# Side-chain swaps in a nanobody against phosphoribosyl-ATP pyrophosphatase

Target, phosphoribosyl-ATP pyrophosphatase from Planctomycetota: MSEPQTVLTRLMATIEDRQANPSEKSYTSQLLAGGVAKIGAKITEEAAEVVEAAGEPGDAGREHLVREAADLVYHLLVMLAHRGSNLAEVEAELAHRFGISGLEEKAAR

Starting nanobody: QLQLVESGGGLVQAGGSMRLSCAASRNVAEDLMGWHRQAPGKQRELVAKIWFDLPDDADSVKGRFTISRDNTKNTVYLQMNSLKVEDTAVYYCAAFNTKRRKTYWGQGTQVTVSS

Predicted complex (target, then binder):
């Protein structure tokens, strides 16, 4: 992780720490113990709430959308950790699709 | 509807420690939970907050206060260490529920730090 510190990077690190040091008192630990089914149900629920919020008018709808998007992102990162992946792998996949293909074209000349 | 009940306040000597508790009337694991305080003649200020398992404390108490939660008991805690006279205030538990867009407040608990 050579990037400047970001909230998503800190969130991913916190989730990974909870995975390594589980506690029955921790929501993250409860999600991880429940596995794909429990984490997946939360992802589906939060995604539906993002869509609902997106249909609401005005600044109140936009603020609601941002809050639900944050909850969705949290649960996606928990799923990545559950299956032994991380945020950096997702970023690498995106970089491959949007940045590296241009660099690969130049290199192939 | 959510009710929050704070406990654990009282009198403590400077340099001491105290733990506050906030019992919620329902599951709050997905709520943004926080502790605020209001000293006499001052505005209420955020002291610490926790979102899922991500805690954060305010600069005014950095490193001295730790927020935590026990979701099996619907309870949030504030561990206060190295207390100073300026920490004297009424401490309020707050819950922000993103789905209802509403902040719920407890009635507060007095913390008095004597020199």
């Amino acid at each position: 992780m050579s990037e400047p510190q970001t909230v998503l990077t800190r969130l991913m690190a916190t989730i990974e720490d909870r995975q390594a040091n589980p506690s029955e008192k921790s929501y993250t630990s409860q999600l991880l113990a429940g596995g794909v089914a429990k984490i997946g149900a939360k992802i589906t629920e939060e995604a539906a709430e993002v869509v609902e919020a997106a249909g609401e008018p005005g600044d109140a709808g936009r603020e609601h959308l941002v809050r639900e998007a944050a909850d969705l992102v949290y649960h996606l990162l928990v799923m990545l950790a559950h299956r032994g992946s991380n945020l950096a792998e997702v970023e690498a996949e995106l970089a491959h699709r949007f940045g590296i293909s241009g660099l690969e074209e130049k290199a192939a000349r | 509807q959510l009710q929050l009940v704070e406990s654990g306040g009282g009198l403590v000597q400077a340099g001491g420690s105290m733990r506050l508790s906030c019992a919620a009337s329902r599951n709050v694991a997905e709520d943004l939970m926080g502790w605020h305080r209001q000293a006499p003649g001052k505005q209420r200020e955020l002291v610490a907050k926790i979102w899922f398992d991500l805690p954060d404390d305010a600069d005014s108490v950095k490193g001295r206060f730790t927020i935590s939660r026990d979701n099996t008991k619907n309870t949030v805690y504030l561990q206060m260490n190295s207390l100073k006279v300026e920490d004297t205030a009424v401490y309020y538990c707050a819950a922000f529920n993103t789905k209802r867009r509403k902040t719920y407040w407890g009635q507060g608990t007095q913390v008095t730090v004597s020199s």

The target's site was mostly helical. It combined a nonpolar patch (Leu11, Tyr27, Tyr74), an acidic cluster (Glu46, Glu49, Glu68, Asp71), scattered basic residues (Arg18, Lys42, Arg67) and a loop carrying Lys25 and Ser26.

All structures were computed, so every effect on binding is a prediction, not a measurement. Numbering is sequential along each chain, following no antibody scheme, and residues belong to the nanobody unless identified as the target's.

## Trial 1: Glu30Asp/Lys99Val

Glu30 in CDR1 rested against target Tyr27 and paired with target Lys42, while Lys99 in CDR3 formed salt bridges to target Glu46, Glu49 and Glu68. The swaps were predicted to be harmful. No reliable pose emerged, perhaps because aspartate has less reach and valine has no charge.

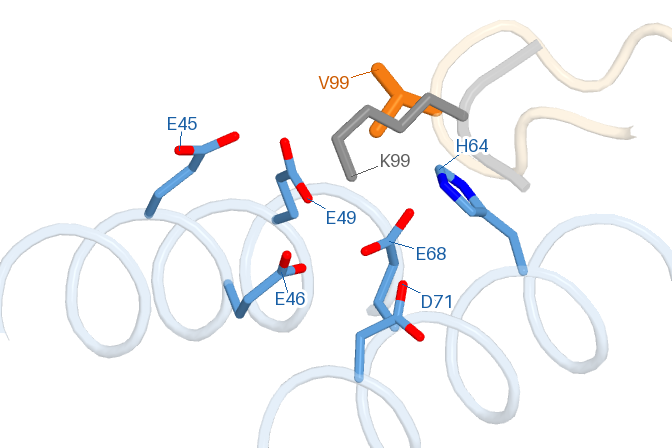
Lys99Val near target Glu46, Glu49 and Glu68, with the old side chain gray, the new one orange and target residues blue. These views use one predicted model apiece and draw its polar contacts as dashes; the text counts only contacts that most of the models share.

## Trial 2: Phe52Leu/Arg101Tyr

Phe52 in CDR2 touched target Tyr27, Tyr74 and His75. Arg101 in CDR3 bridged to target Glu56 and lay along target Ala60, His64 and Arg67. The variant was expected to be a weaker binder than the start. Its placement was uncertain, and lost aromatic packing at 52 may have contributed.

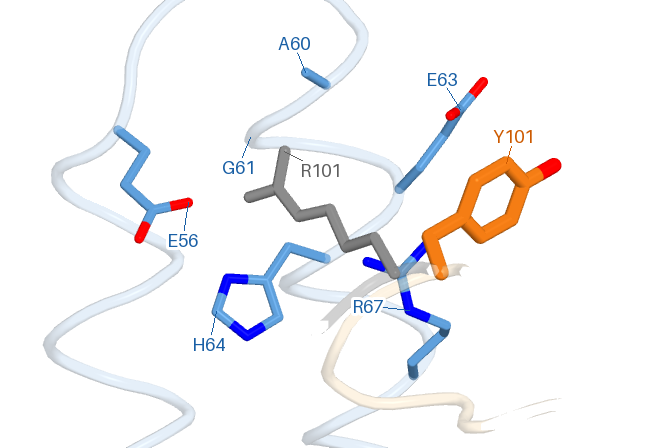
Arg101Tyr beside target Glu56, His64 and Arg67.

## Trial 3: Asp53Leu/Leu54Asn

In CDR2, Asp53 hydrogen-bonded to target Ser26 and Thr28, and Leu54 leaned on target Thr14. Reversing their polar and nonpolar pattern was predicted to be harmful. The new contacts were unresolved, but leucine's side chain cannot replace those hydrogen bonds.

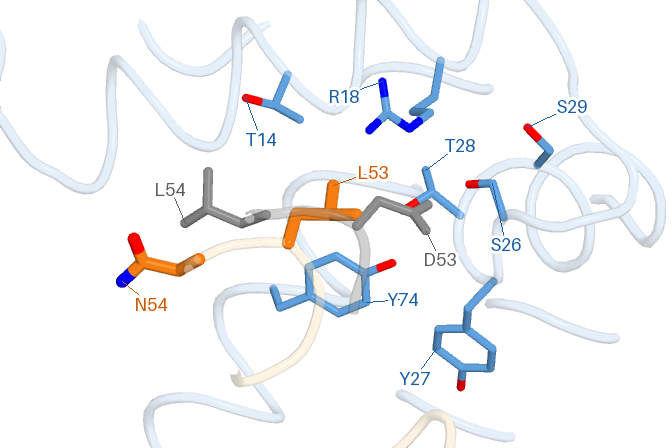
Asp53Leu/Leu54Asn with target Thr14, Ser26 and Thr28.

## Trial 4: Glu30Trp/Lys99Arg

Glu30 had paired with target Lys42, and Lys99 with the target's acidic cluster. A weaker binder was expected. The complex could not be modelled confidently, and keeping a positive charge at 99 apparently did not suffice.

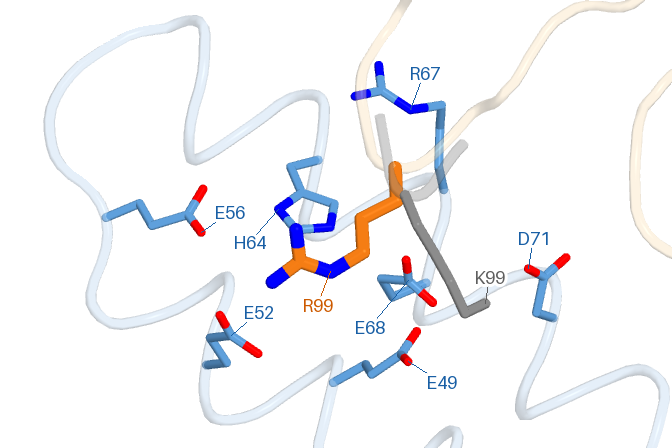
Lys99Arg, overlaid on the earlier pose, near target Glu49, Glu68 and Asp71.

## Trial 5: Asp53Trp/Arg101Lys

These swaps replaced the hydrogen-bond partner of target Ser26 and Thr28 and the salt-bridge partner of target Glu56. Together they were predicted to be harmful. No dependable pose resulted, possibly because tryptophan fitted poorly where a small acid had been.

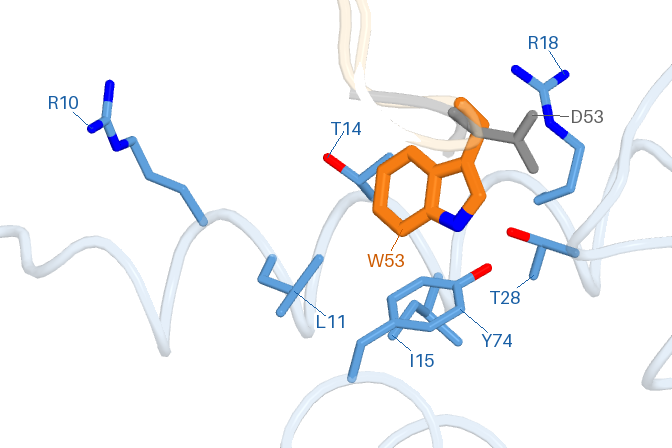
Asp53Trp, overlaid on the earlier pose, near target Thr14, Arg18 and Thr28.

## Trial 6: Trp51Asn/Lys99Tyr

Trp51 in CDR2 contacted target Leu11, Ala70 and Tyr74 and hydrogen-bonded to target Asp71, while Lys99 engaged the acidic cluster. The pair was predicted to be harmless but no improvement, so the start remained the running best.

Asn51 made no lasting contact, and Tyr99 only brushed the target. Leu54 left target Thr14, Arg101 stopped packing against target Ala60, and Glu30 no longer sat near the like-charged target Glu45. The extensive contacts of Trp51 and Lys99 may have been worth little, or the swaps may have offset each other.

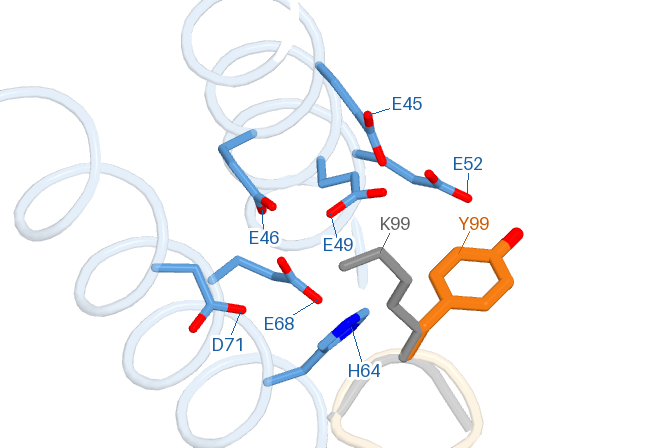
Lys99Tyr among target Glu49, Glu52, His64 and Glu68.

## Trial 7: Trp51Leu/Phe52Met

Both original rings lay on the target's nonpolar patch. This variant was expected to bind more weakly. It lacked a trustworthy pose, suggesting that hydrophobic character alone was not enough here.

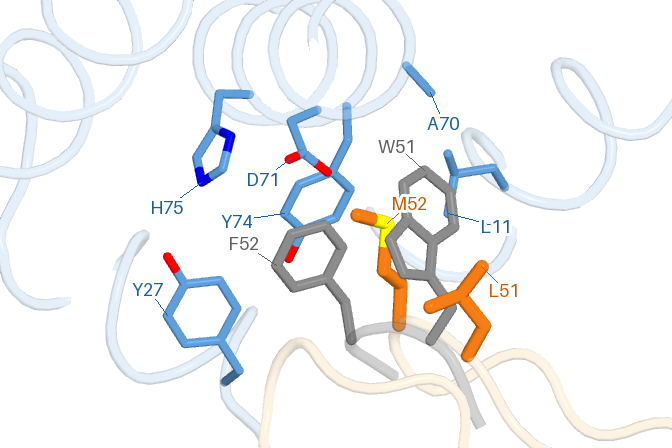
Trp51Leu/Phe52Met with target Leu11, Tyr27 and Tyr74.

## Trial 8: Glu30Gln/Asp53Ser

Glu30 had reached target Lys42, and Asp53 target Ser26 and Thr28. Neutralizing both acids was predicted to be harmful. The binding geometry became uncertain even though both replacements can hydrogen-bond, so charge may have mattered at one or both positions.

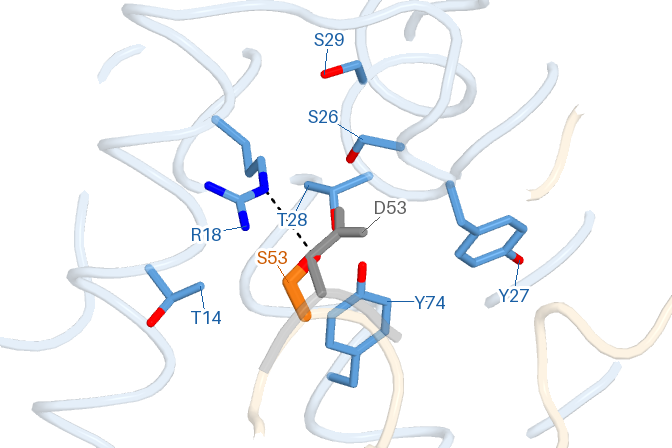
Asp53Ser near target Arg18, Ser26 and Thr28.

## Trial 9: Phe52Gly/Asp53Tyr

Phe52 had met target Tyr27 and Tyr74, next to Asp53's bonds with target Ser26 and Thr28. The prediction was a weaker binder, with no clear placement. Glycine probably left a gap, while tyrosine may have crowded the polar partners.

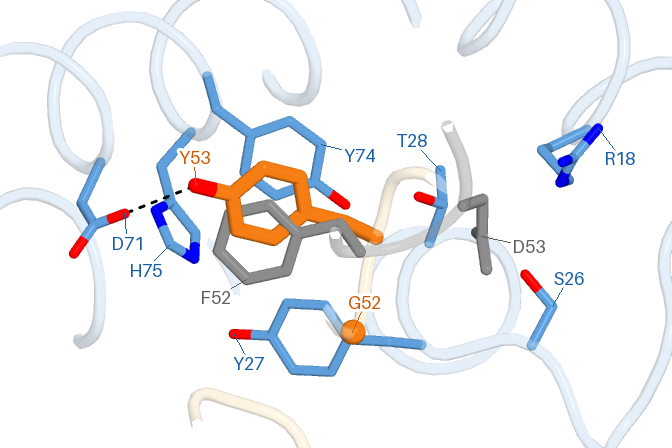
Phe52Gly/Asp53Tyr with target Ser26, Tyr27 and Tyr74.

## Trial 10: Glu30Leu/Trp51Asn

Glu30 had contacted target Tyr27 and Lys42, and Trp51 the surface around target Asp71. These swaps were predicted to be harmful, and the pose was unresolved. Since Trp51Asn had been tolerated in trial 6, suspicion fell on losing Glu30, although that swap was never tried alone.

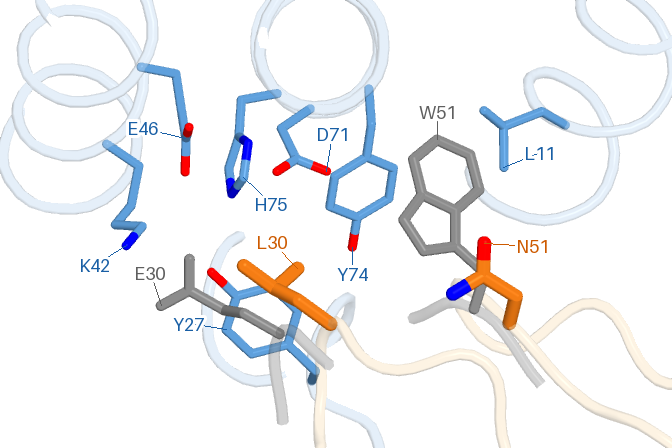
Glu30Leu/Trp51Asn with target Tyr27, Lys42 and Asp71.

## Trial 11: Trp51Gln/Arg101Gly

Trp51 had covered target Leu11, Ala70 and Tyr74. Arg101 had paired with target Glu56 but also sat close to the positive target Arg67. The variant was expected to be a far stronger binder and became the running best.

Gln51 merely grazed target Asp71, as Gly101 did target Arg67. Elsewhere, Leu54 gained contact with target Leu11, Thr98 gained a backbone hydrogen bond to target Arg67, Phe52 left target His75, and Glu30 moved clear of target Glu45. Removing bulk and charge repulsion may have let the loops settle better, though neither swap could be credited alone.

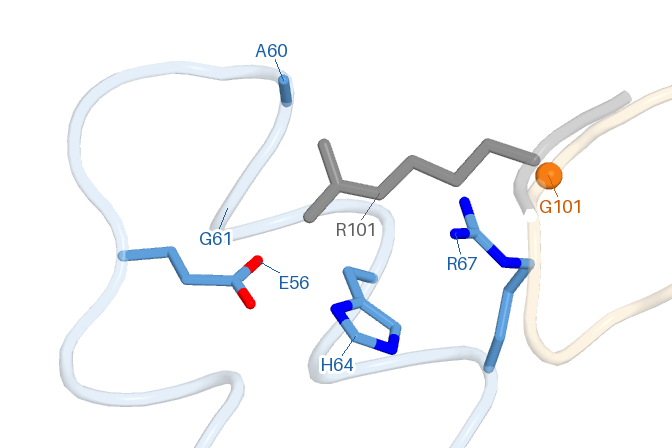
Arg101Gly near target Glu56, His64 and Arg67.

## Trial 12: Arg100Thr

Arg100 in CDR3 made only glancing contact with target Arg67. Its swap was predicted to be helpful and was carried forward. Thr100 touched the same residue just as lightly, so the benefit may have come from removing another positive charge nearby.

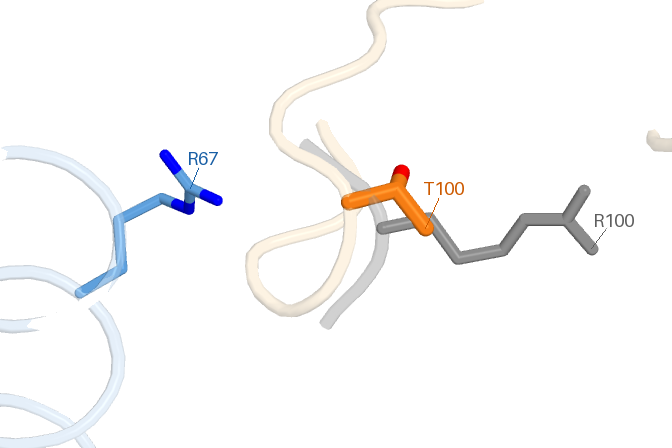
Arg100Thr beside target Arg67.

## Trial 13: Phe52Met

In the running best, Phe52 sat against target Tyr27 and Tyr74. This single swap was predicted to be very harmful and was dropped. No convincing pose remained, suggesting that a flexible chain could not replace a flat ring against the tyrosines.

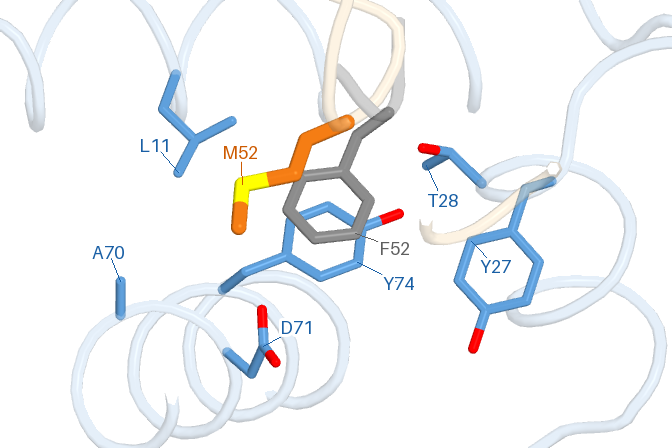
Phe52Met with target Leu11, Tyr27 and Tyr74.

## Trial 14: Asp57Tyr/Lys102Arg

Neither Asp57 in CDR2 nor Lys102 in CDR3 touched the target consistently. The resulting design, expected to be a stronger binder, became the running best.

The new residues made no stable contact either. Asp53 lost its packing with target Arg18 and its hydrogen bond to target Thr28, and Thr98 lost packing with target Arg67. The contacts did not explain the gain.

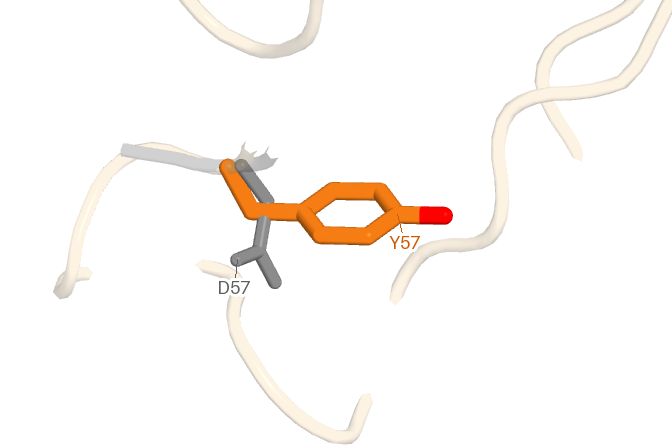
Asp57Tyr, with no target residue close enough to draw.

## Trial 15: Ala29Val/Gly101Glu

Ala29 in CDR1 touched target Tyr27, and Gly101 skimmed target Arg67. A far weaker binder was expected, and the running best stood.

Val29 kept its contact, Glu101 formed a salt bridge with target Arg67, and Asp53 regained packing with target Arg18. However, Phe52 lost target Tyr27 and Thr98 lost its backbone bond to target Arg67. Added bulk at either position may have displaced contacts worth more than the new bridge.

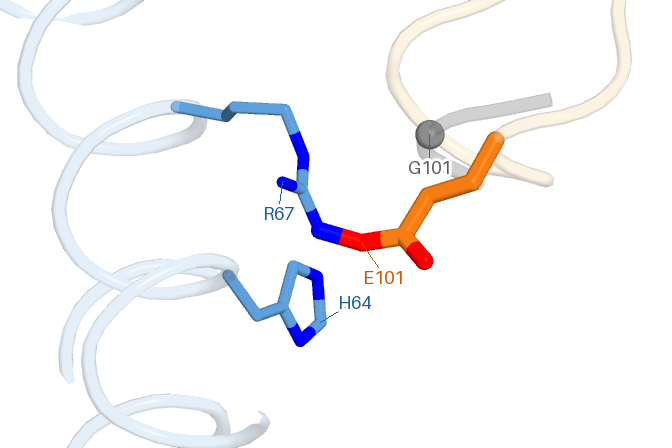
Gly101Glu with target His64 and Arg67.

## Trial 16: Phe96Trp/Gly101Leu

Phe96 in CDR3 pressed against target Arg67, which Gly101 scarcely reached. Enlarging both was predicted to be very harmful, and neither swap was kept.

Trp96 only grazed target Arg67, Leu101 met target His64, and Thr98 traded its backbone bond to target Arg67 for packing. Larger side chains may again have shifted CDR3.

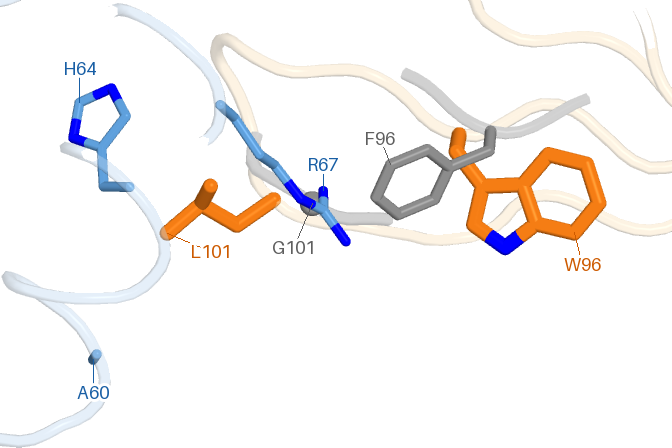
Phe96Trp/Gly101Leu near target Ala60, His64 and Arg67.

## Trial 17: Phe52Met/Leu54Trp

Phe52 now contacted target Leu11, Tyr27 and Tyr74, and Leu54 lay on target Arg10 and Leu11. The variant was expected to bind far more weakly and could not be placed reliably. Phe52Met alone had done similar damage, leaving the effect of Leu54Trp unknown.

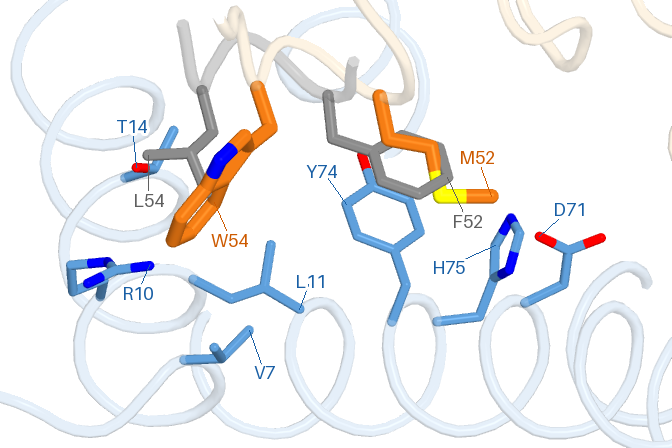
Phe52Met/Leu54Trp with target Arg10, Leu11 and Tyr74.

## The final design and what the target wants

The best design came from trial 14 and carried Trp51Gln/Asp57Tyr/Arg100Thr/Arg101Gly/Lys102Arg. It was expected to be a far stronger binder than the start, and its interface was modelled with confidence.

Final nanobody: QLQLVESGGGLVQAGGSMRLSCAASRNVAEDLMGWHRQAPGKQRELVAKIQFDLPDYADSVKGRFTISRDNTKNTVYLQMNSLKVEDTAVYYCAAFNTKTGRTYWGQGTQVTVSS

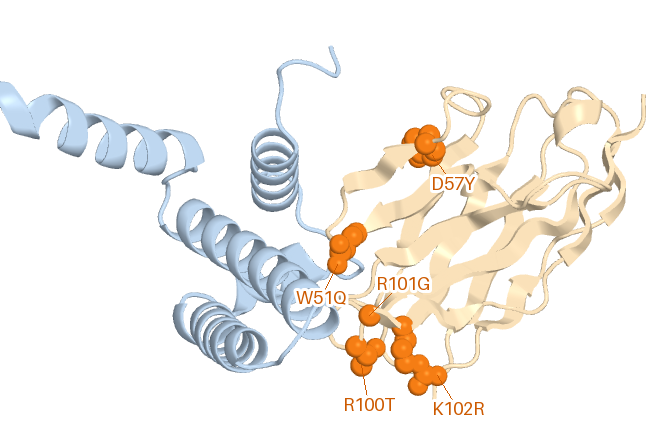
The final complex, with the target pale blue, the nanobody pale orange and side chains that differ from the start as orange spheres.

The predictions most clearly favored phenylalanine at 52 against target Leu11, Tyr27 and Tyr74, with Ala29 and Leu54 extending that nonpolar contact. Paired swaps also supported acids at 30 and 53, which finally bridged to target Lys42 and Arg18, respectively. Framework Asp70 and Asn71, never varied, held target Lys25.

In CDR3, the favored arrangement placed Phe96 and a backbone hydrogen bond from Thr98 against target Arg67, with neutral threonine at 100 and glycine at 101. Lys99 complemented the target's acidic cluster, although one variant tolerated its loss.

The predictions argued against removing the ring at 52 and, more tentatively, against replacing the two acids or crowding target Arg67 with positive charge or bulk.